Hydrophobic side chains gain from being buried, while charged ones pay to give up their water. This site on an esterase from Bacillales presents both: a mostly helical surface where aromatic and aliphatic groups lie beside several carboxylates, all to be matched by the loops of a nanobody (VHH). Every structure and binding effect described here is computed, and nothing has been measured.

Target sequence: MPTLVCFGDSNTADSYDANGTPRLTPRIADSLNGWKVINAGISGETTRDALARIKKDVADYYPSLVTVLFGSNDSARNRDVSLEEYEKNLRLIVEQLSPEKTILISPPPVVEAAQINNRDNATLAKYAQIVQKVARETGSHFIDLFTEMKDLPDYSELLVEDGLHISEQGYVFLSHIITAKIKSIQEVN

Starting nanobody: QVQLQESGGGLVQAGGSLRLSCAASGSDFSMDVMGWYRQAPGKEREFVAGIVFSFLPFYADSVKGRFTISRDNDTVYLQMNSLKPEDTAVYYCAARPLRLPIDTGRLTYWGQGTQVTVSS

Modelled complex:
């Protein structure tokens, strides 16, 4: 049975919200028959935090594939992870997991009015470009969540009131994109 | 080459209904996002309704509650109820893939448009 580890921050963390509604990993598990799906999300984390736990929380499961979704906290004005450090950290993550097993996901856009100067989409776009660059140069798989959401008519429906965390509809969208990517990887292999 | 074939436009009295359809053909990949835009004379083209996959609809505020988008495979439908003279426009079908493992570029494919005229 192949294993997927979903590695990320608050948008990955927890299988269910406070009301018992499925978040990311139960939705992927329902769509991805025959896979074991492990939630390795921890709220508030940056790529710096990710490196500190990657062996225990990801690599030691010997996953078949790993989704890597970080950047919303790295890019926040109140955190100290520059574009240069973000790129370095992502390359170290890919080195630890191997490019062919790694699905790098760019951070989602925010609703800026709700973020009160802590995050903006011009900055997040630069972080998303770093994810794309790393994926291209290492040969890792890539999902451009930032662009895919920005290109929707009203991506704010995919976020909750704080303009940062993914809503129920947002998890429907994200889980489908991840599942479709995994299936396309299997078709090539 | 992707082709979008629209149908269902016409003339209707205010309060009436029309159903638009658009069939996509000629693609080796799925059109993950399909929808409708409209353009009235002298105005910019505006979003009306879209559907991602077959189950995630989006609507412009001006049409919520009156229009319903749906999809069956590569055909998208727009049910337009309680039509108003302000809904008079050329309606364009649009379709595009999400950027998955095949790099198809960022092309949005457009239909030729179908006229909807709502008389008072």
């Amino acid at each position: 049975m192949p294993t997927l580890v979903c590695f990320g921050d608050s948008n990955t963390a927890d299988s269910y919200d406070a009301n018992g509604t499925p978040r990311l990993t139960p939705r992927i598990a329902d769509s991805l028959n025959g896979w074991k799906v492990i939630n390795a999300g921890i709220s508030g984390e940056t790529t710096r935090d990710a490196l500190a736990r990657i062996k225990k929380d990801v690599a030691d499961y010997y996953p078949s594939l790993v989704t890597v979704l970080f950047g919303s906290n790295d890019s926040a004005r109140n955190r100290d992870v520059s574009l240069e450090e973000y790129e370095k950290n992502l390359r170290l993550i890919v080195e630890q997991l191997s490019p062919e097993k790694t699905i790098l996901i760019s951070p989602p856009p925010v609703v800026e009015a709700a973020q009160i100067n802590n995050r903006d989409n011009a900055t997040l776009a630069k972080y998303a470009q770093i994810v794309q660059k790393v994926a291209r140069e290492t040969g890792s798989h890539f999902i451009d969540l930032f662009t895919e959401m920005k290109d929707l008519p009203d991506y704010s429906e995919l976020l909750v009131e704080d303009g940062l965390h993914i809503s129920e509809q947002g998890y429907v969208f994200l889980s489908h994109i991840i599942t479709a990517k995994i299936k396309s990887i299997q078709e090539v292999n | 080459q992707v082709q979008l074939q629209e149908s269902g436009g016409g003339l209707v009295q205010a309060g009436g209904s029309l159903r638009l359809s658009c069939a996509a053909s000629g693609s080796d990949f799925s059109m993950d996002v399909m929808g409708w835009y409209r353009q009235a004379p002298g105005k910019e083209r505006e979003f009306v309704a879209g559907i991602v996959f077959s189950f995630l609809p989006f609507y412009a505020d001006s049409v919520k509650g009156r229009f319903t988008i749906s999809r069956d495979n590569d055909t998208v439908y727009l049910q337009m109820n309680s039509l108003k003279p302000e809904d008079t426009a050329v309606y364009y079908c649009a379709a595009r893939p999400l950027r998955l493992p095949i790099d198809t570029g960022r092309l949005t494919y457009w239909g030729q448009g179908t006229q909807v005229t709502v008389s008072s």

Numbering runs sequentially along each chain and follows no antibody scheme. At the start, the nanobody's CDR2 covers the target's P153, D154, E157, Q169, V172, F173 and H176, while CDR3 reaches the target's T147, E148, D151, I177 and S184. Each mutant carries one change in the nanobody and is compared with the baseline, the best design so far.

## Lysine at 98

What does L98->K do in CDR3? It is predicted to be damaging. Leucine rests against the target's E148 and I177, whereas lysine finds no lasting partner, even with that glutamate available. The nanobody's R99 also loses its backbone hydrogen bond to E148, and its D32 ends up near the same acid, like charge beside like. A flexible, charged chain seems a poor substitute for compact hydrophobic packing, and L98 stays.

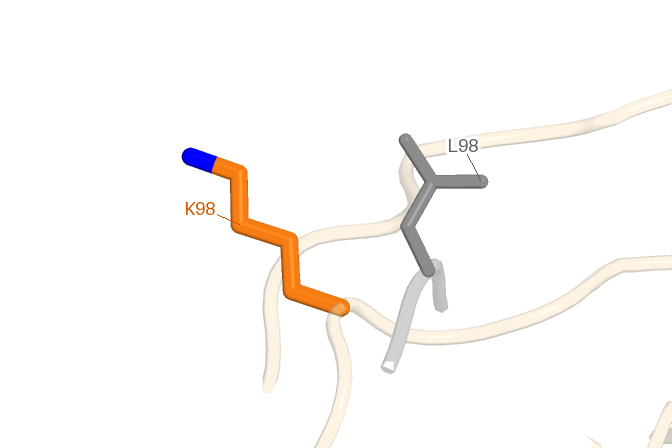
L98->K with the old binder laid onto the new pose, the old side chain gray and the new one orange; target residues, blue in these close-ups, are too distant to be drawn here. Only one of the repeated predictions is pictured each time, with dashes for its possible hydrogen bonds; some don't hold up in repeat predictions, and the text doesn't count them.

## Tyrosine at 58

How does CDR2 respond to F58->Y? The result is a large predicted loss. Phenylalanine lies against the target's P153, D154 and E157, but the tyrosine mutant cannot be placed on the target with confidence. The added hydroxyl may lack room or a partner, though that is uncertain without a reliable pose. The baseline keeps F58.

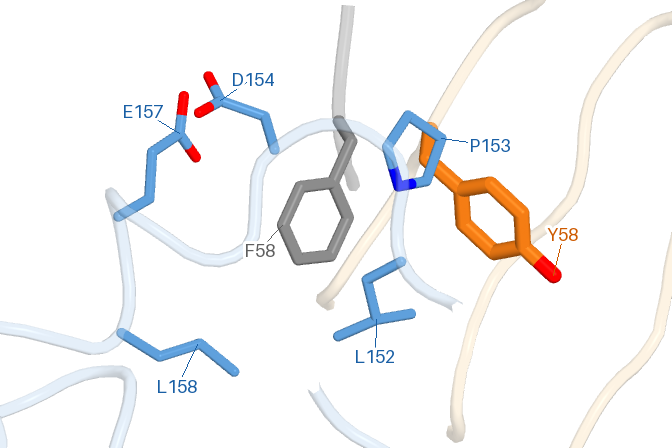
F58->Y beside the target's L152, P153, D154, E157 and L158.

## Histidine at 98

Is L98->H a useful change in CDR3? This mutant is inferior by the score, and its position on the target is uncertain. Like lysine, histidine brings polar nitrogen to a spot where leucine touches the target's E148 and I177. Together the two results suggest a preference for a nonpolar side chain, so leucine remains.

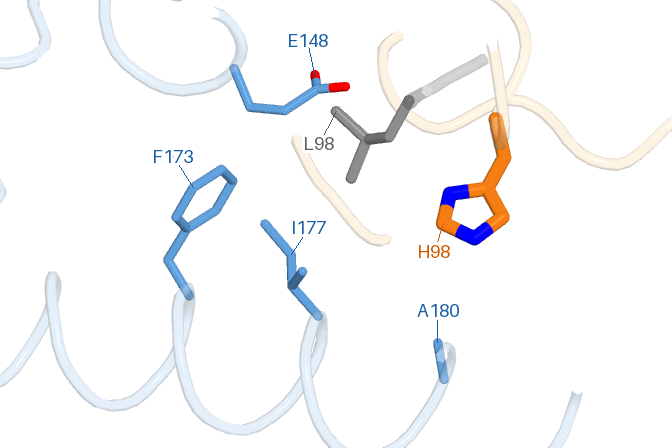
L98->H laid onto the earlier design's pose, with the target's E148, F173, I177 and A180.

## Valine at 55

What follows from F55->V in CDR2? It is predicted to be advantageous. The phenyl ring packs against the target's V172 and H176, which valine only grazes. Elsewhere, the nanobody's F53 now reaches the target's I177, and its I102 meets the target's Q132 and F142, although R99 gives up its salt bridge to E148. Removing bulk may let the neighboring parts of the binder settle more closely. V55 enters the baseline.

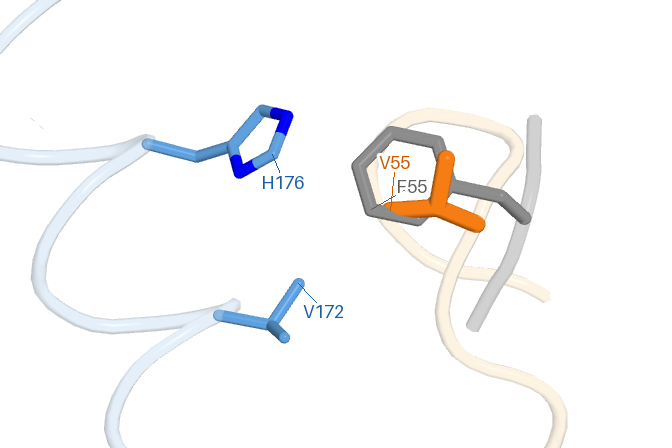
F55->V next to the target's V172 and H176.

## Leucine at 53

How does F53->L fare in CDR2? The mutant is less likely to bind, by the model. Phenylalanine spans the target's F173, H176 and I177; leucine keeps the first two but misses I177. Being hydrophobic is apparently not enough, and the reach of a flat ring probably matters. F53 is retained.

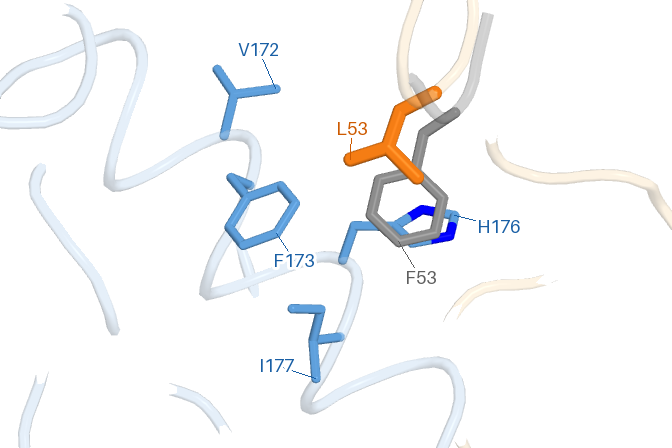
F53->L among the target's V172, F173, H176 and I177.

## Tyrosine at 58 alongside V55

What does F58->Y do now that the baseline carries V55? It is again computed to be strongly unfavorable. Phenylalanine here contacts the target's P153 and E157, and the tyrosine version again has no dependable binding geometry. The repeat suggests that the difficulty lies with the hydroxyl, whichever of the two residues occupies 55. The baseline is unchanged.

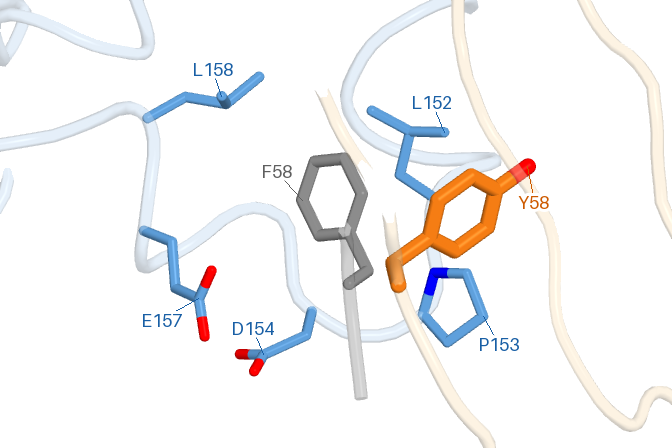
F58->Y near the target's L152, P153, D154, E157 and L158.

## Glutamine at 58

Which way does F58->Q move the design? It brings a predicted loss. Glutamine touches the target's D154 and hydrogen-bonds to its backbone, but abandons the ring's contacts with P153 and E157. The nanobody's F53 also slips off the target's I177, and its I102 off Q132. An exposed hydrogen bond competes with water and probably cannot repay the lost packing, so F58 stays.

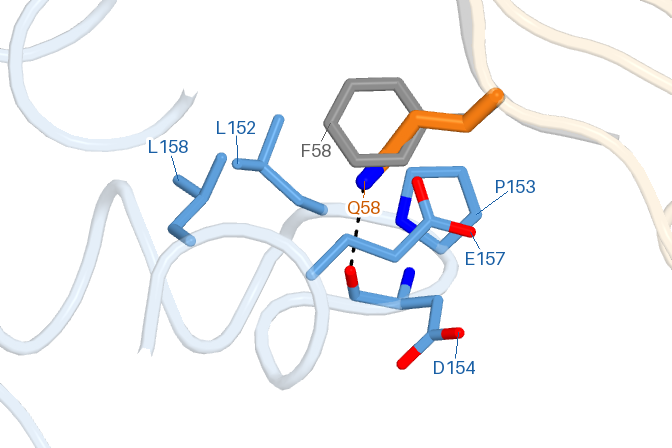
F58->Q with the target's L152, P153, D154, E157 and L158.

## Proline at 105

What is the effect of G105->P in CDR3? This change is computed to be favorable. Neither residue holds a contact with the target, but the nanobody's nearby D103 gains a hydrogen bond to the target's Q132 and a salt bridge with R136. Proline restricts a backbone that glycine leaves free, which may hold the loop in a shape that presents the aspartate. P105 is carried forward.

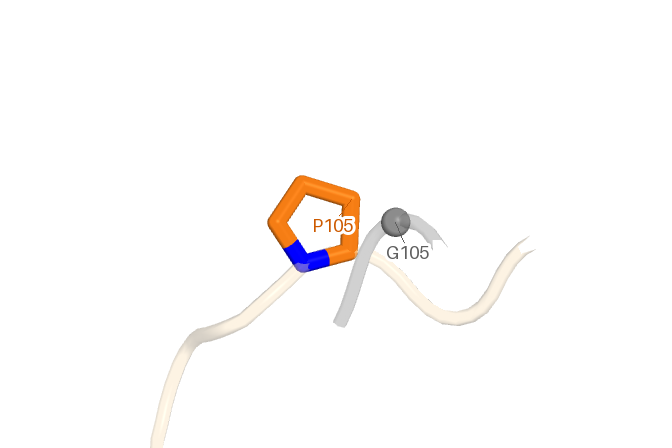
G105->P, with no target residue near enough to be drawn.

## Aspartate at 58

Where does F58->D leave CDR2? The mutant is far inferior by the score and yields no trustworthy pose. Aspartate removes the ring that covers the target's P153 and E157, and would put negative charge beside an acidic stretch. Repulsion and lost packing are both plausible causes. Every replacement tried here is more polar than phenylalanine, which the baseline keeps.

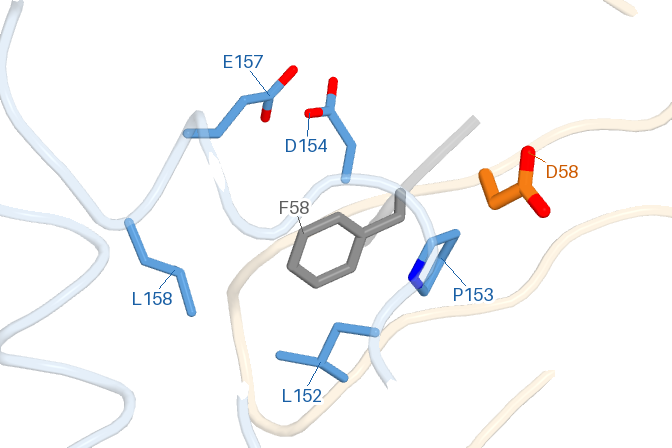
F58->D by the target's L152, P153, D154, E157 and L158.

## Glutamine at 53

What comes of F53->Q in CDR2? It is predicted to be severely damaging. Glutamine contacts and hydrogen-bonds to the target's H176, but leaves F173 and I177, both of which the ring covers. A new salt bridge from the nanobody's K64 to the target's E157 does not make up the difference. As with leucine, incomplete coverage of the hydrophobic patch is the likely cost, and F53 stays.

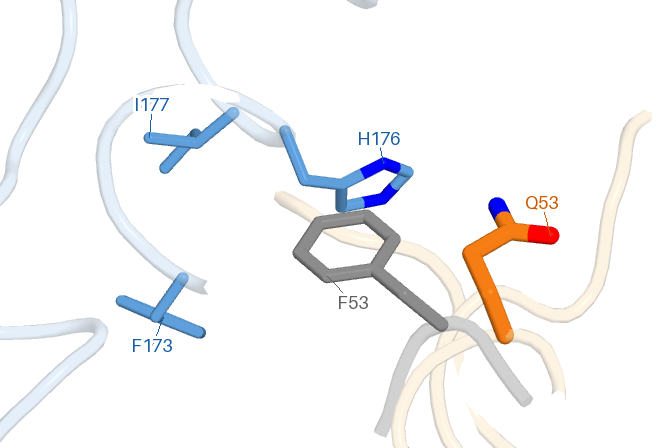
F53->Q facing the target's F173, H176 and I177.

## Serine at 55

How does V55->S compare with the baseline in CDR2? By the model, it is less likely to bind. Both side chains only brush the target's V172 and H176, so local contacts explain little. In CDR3, R99 and L100 gain backbone hydrogen bonds to the target's E148 and K181, but R99 leaves A180, and both I102 and D103 lose interactions with Q132. Position 55 may suit a modest nonpolar group better than a large ring or a small hydroxyl. Valine is kept.

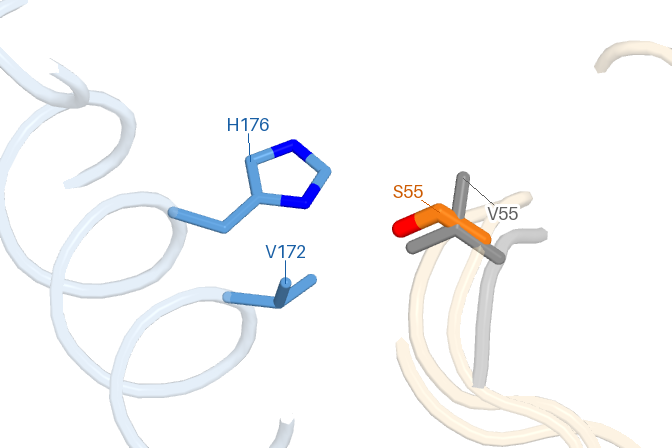
V55->S alongside the target's V172 and H176.

## Valine at 100

What happens with L100->V in CDR3? The change is computed to be unfavorable. Leucine makes a glancing contact with the target's K181, and valine makes none that persists. The nanobody's R106 picks up the target's E148, but D103 loses its bonds to both Q132 and R136. Branching next to the backbone may alter the loop's shape enough to displace D103. L100 remains.

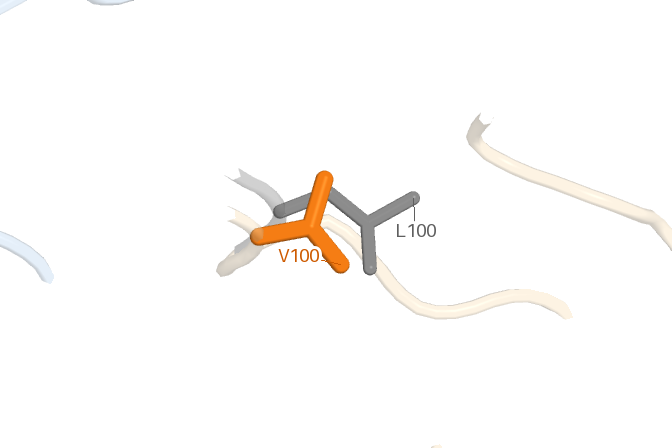
L100->V, with no target residue within drawing range.

## Proline at 53

What does the model make of F53->P in CDR2? It gives a heavy predicted loss, with no reliable placement of the binder. Proline is unlikely to span the target's F173, H176 and I177 as phenylalanine does, and it may also bend the loop. The baseline holds on to F53.

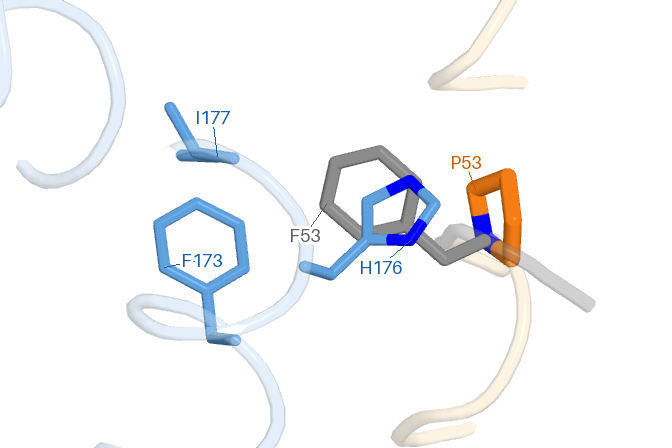
F53->P opposite the target's F173, H176 and I177.

## Glycine at 101

How does P101->G affect CDR3? The mutant is superior by the score. Proline has no stable target contact in this baseline, and glycine just skims the target's K181. Nearby, the nanobody's R99 gains a backbone hydrogen bond to the target's E148, and L100 takes over from R99 against A180. Its F58 also reaches the target's L152. Extra backbone freedom may help this stretch fit, even though restraint appears useful at 105. G101 joins the baseline.

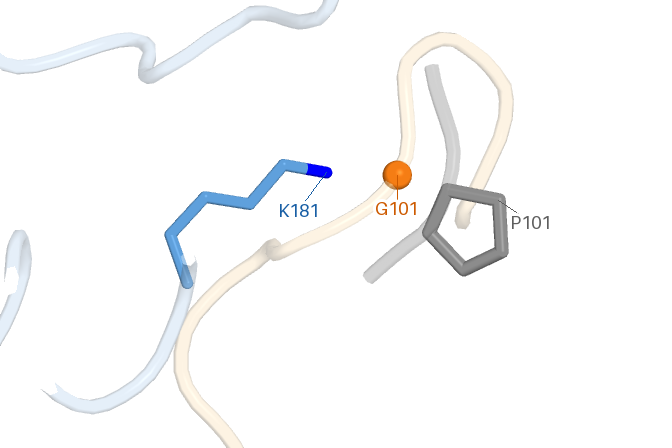
P101->G close to the target's K181.

## Threonine at 29

What does F29->T do in CDR1? It produces a predicted gain. Neither side chain engages the target. The nanobody's R99 gains packing with the target's E148 and a salt bridge to D151, while F58 loses L152 and I102 loses its packing on Q132. The effect is presumably indirect, and these contacts do not show how it arises. T29 is adopted.

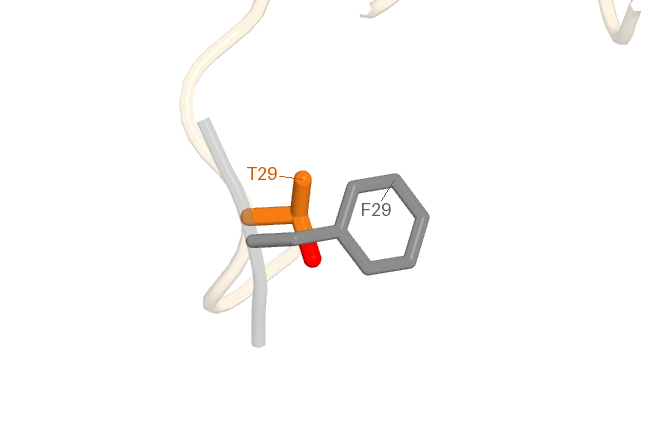
F29->T, with no target residue close enough to appear.

## Valine at 102

How does CDR3 take I102->V? The change is predicted to be tolerated, with essentially no difference. Valine preserves the backbone hydrogen bond to the target's Q132 and the packing against A135, R136 and F142. The nanobody's L100 gains contact with the target's K181 as D103 loses its hydrogen bond to Q132. Isoleucine's extra carbon seems dispensable, but with no improvement the baseline keeps I102.

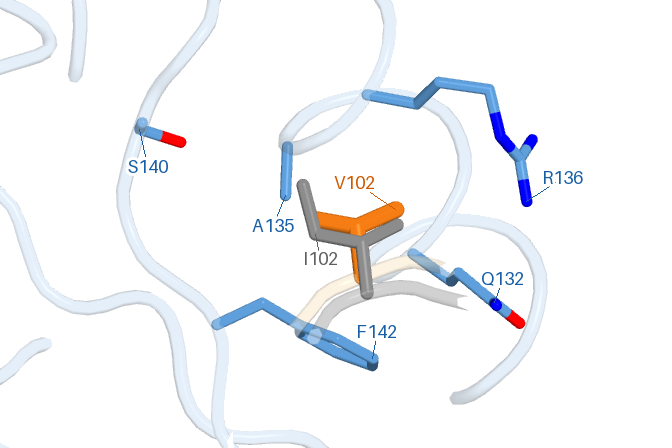
I102->V with the target's Q132, A135, R136, S140 and F142.

## Tyrosine at 56

What results from L56->Y in CDR2? The mutant is much less likely to bind, by the model. Leucine sits against the target's Q169, V172 and F173. Tyrosine keeps F173 but trades the others for L158 and a hydrogen bond to E157. The nanobody's F53 loses the target's F173 and F58 loses E157, although F53 gains A180 and V55 presses closer to V172 and H176. The larger ring probably shifts the loop and disturbs both phenylalanines, so L56 stays.

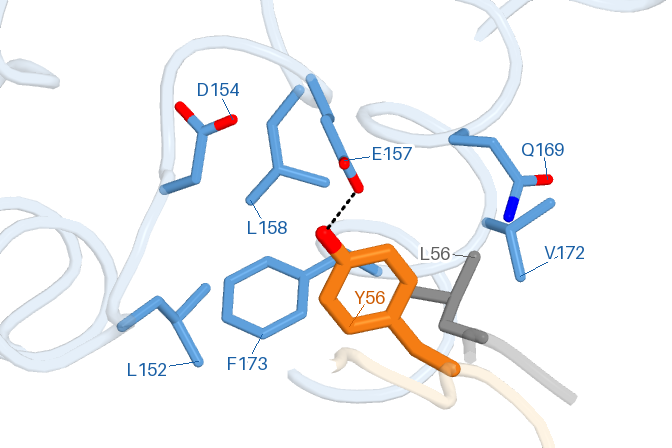
L56->Y amid the target's E157, L158, Q169, V172 and F173.

## What the predictions favor

The best design combines F55->V, G105->P, P101->G and F29->T. It is far superior to the starting nanobody by the score, and its interface is modelled with confidence.

Final nanobody: QVQLQESGGGLVQAGGSLRLSCAASGSDTSMDVMGWYRQAPGKEREFVAGIVFSVLPFYADSVKGRFTISRDNDTVYLQMNSLKPEDTAVYYCAARPLRLGIDTPRLTYWGQGTQVTVSS

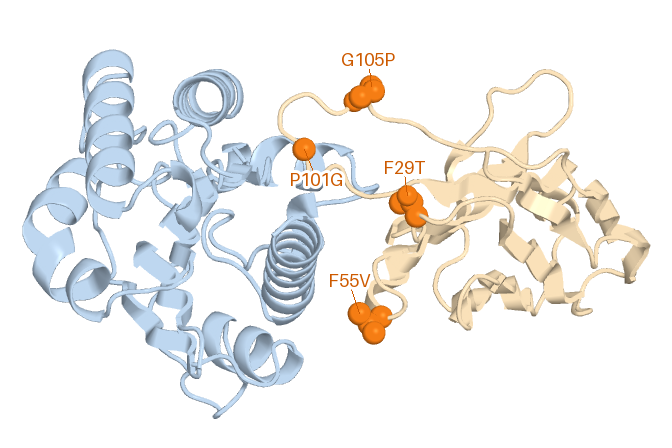
The final complex, with the target pale blue, the binder pale orange and the side chains that differ from the start as orange spheres.

The predictions favor a hydrophobic CDR2 of closely matched size. The nanobody needs phenylalanine at 53 to span the target's F173, H176 and I177, leucine at 56 against Q169, V172 and F173, and phenylalanine at 58 on P153 and E157. Valine is the best residue tried at 55. The binder's V52 and framework F47, neither of them varied, add packing on the target's F173 and P153 respectively.

In CDR3, the model prefers leucine at 98 against the target's E148 and I177, leucine at 100 by A180 and K181, and isoleucine or valine at 102 against A135, R136 and F142. Charged residues surround this packing, though none is tested directly: the binder's R96, R99 and R106 pair with the target's E148 or D151, and its D103 with R136. Glycine at 101, proline at 105 and threonine at 29 appear to help indirectly.

The changes to avoid, by these predictions, are polar or charged replacements at 53, 55, 58 and 98, smaller nonpolar residues at 53 and 100, and tyrosine at 56 or 58. At 53, 56 and 58, a new side-chain hydrogen bond is not predicted to repay the packing it displaces.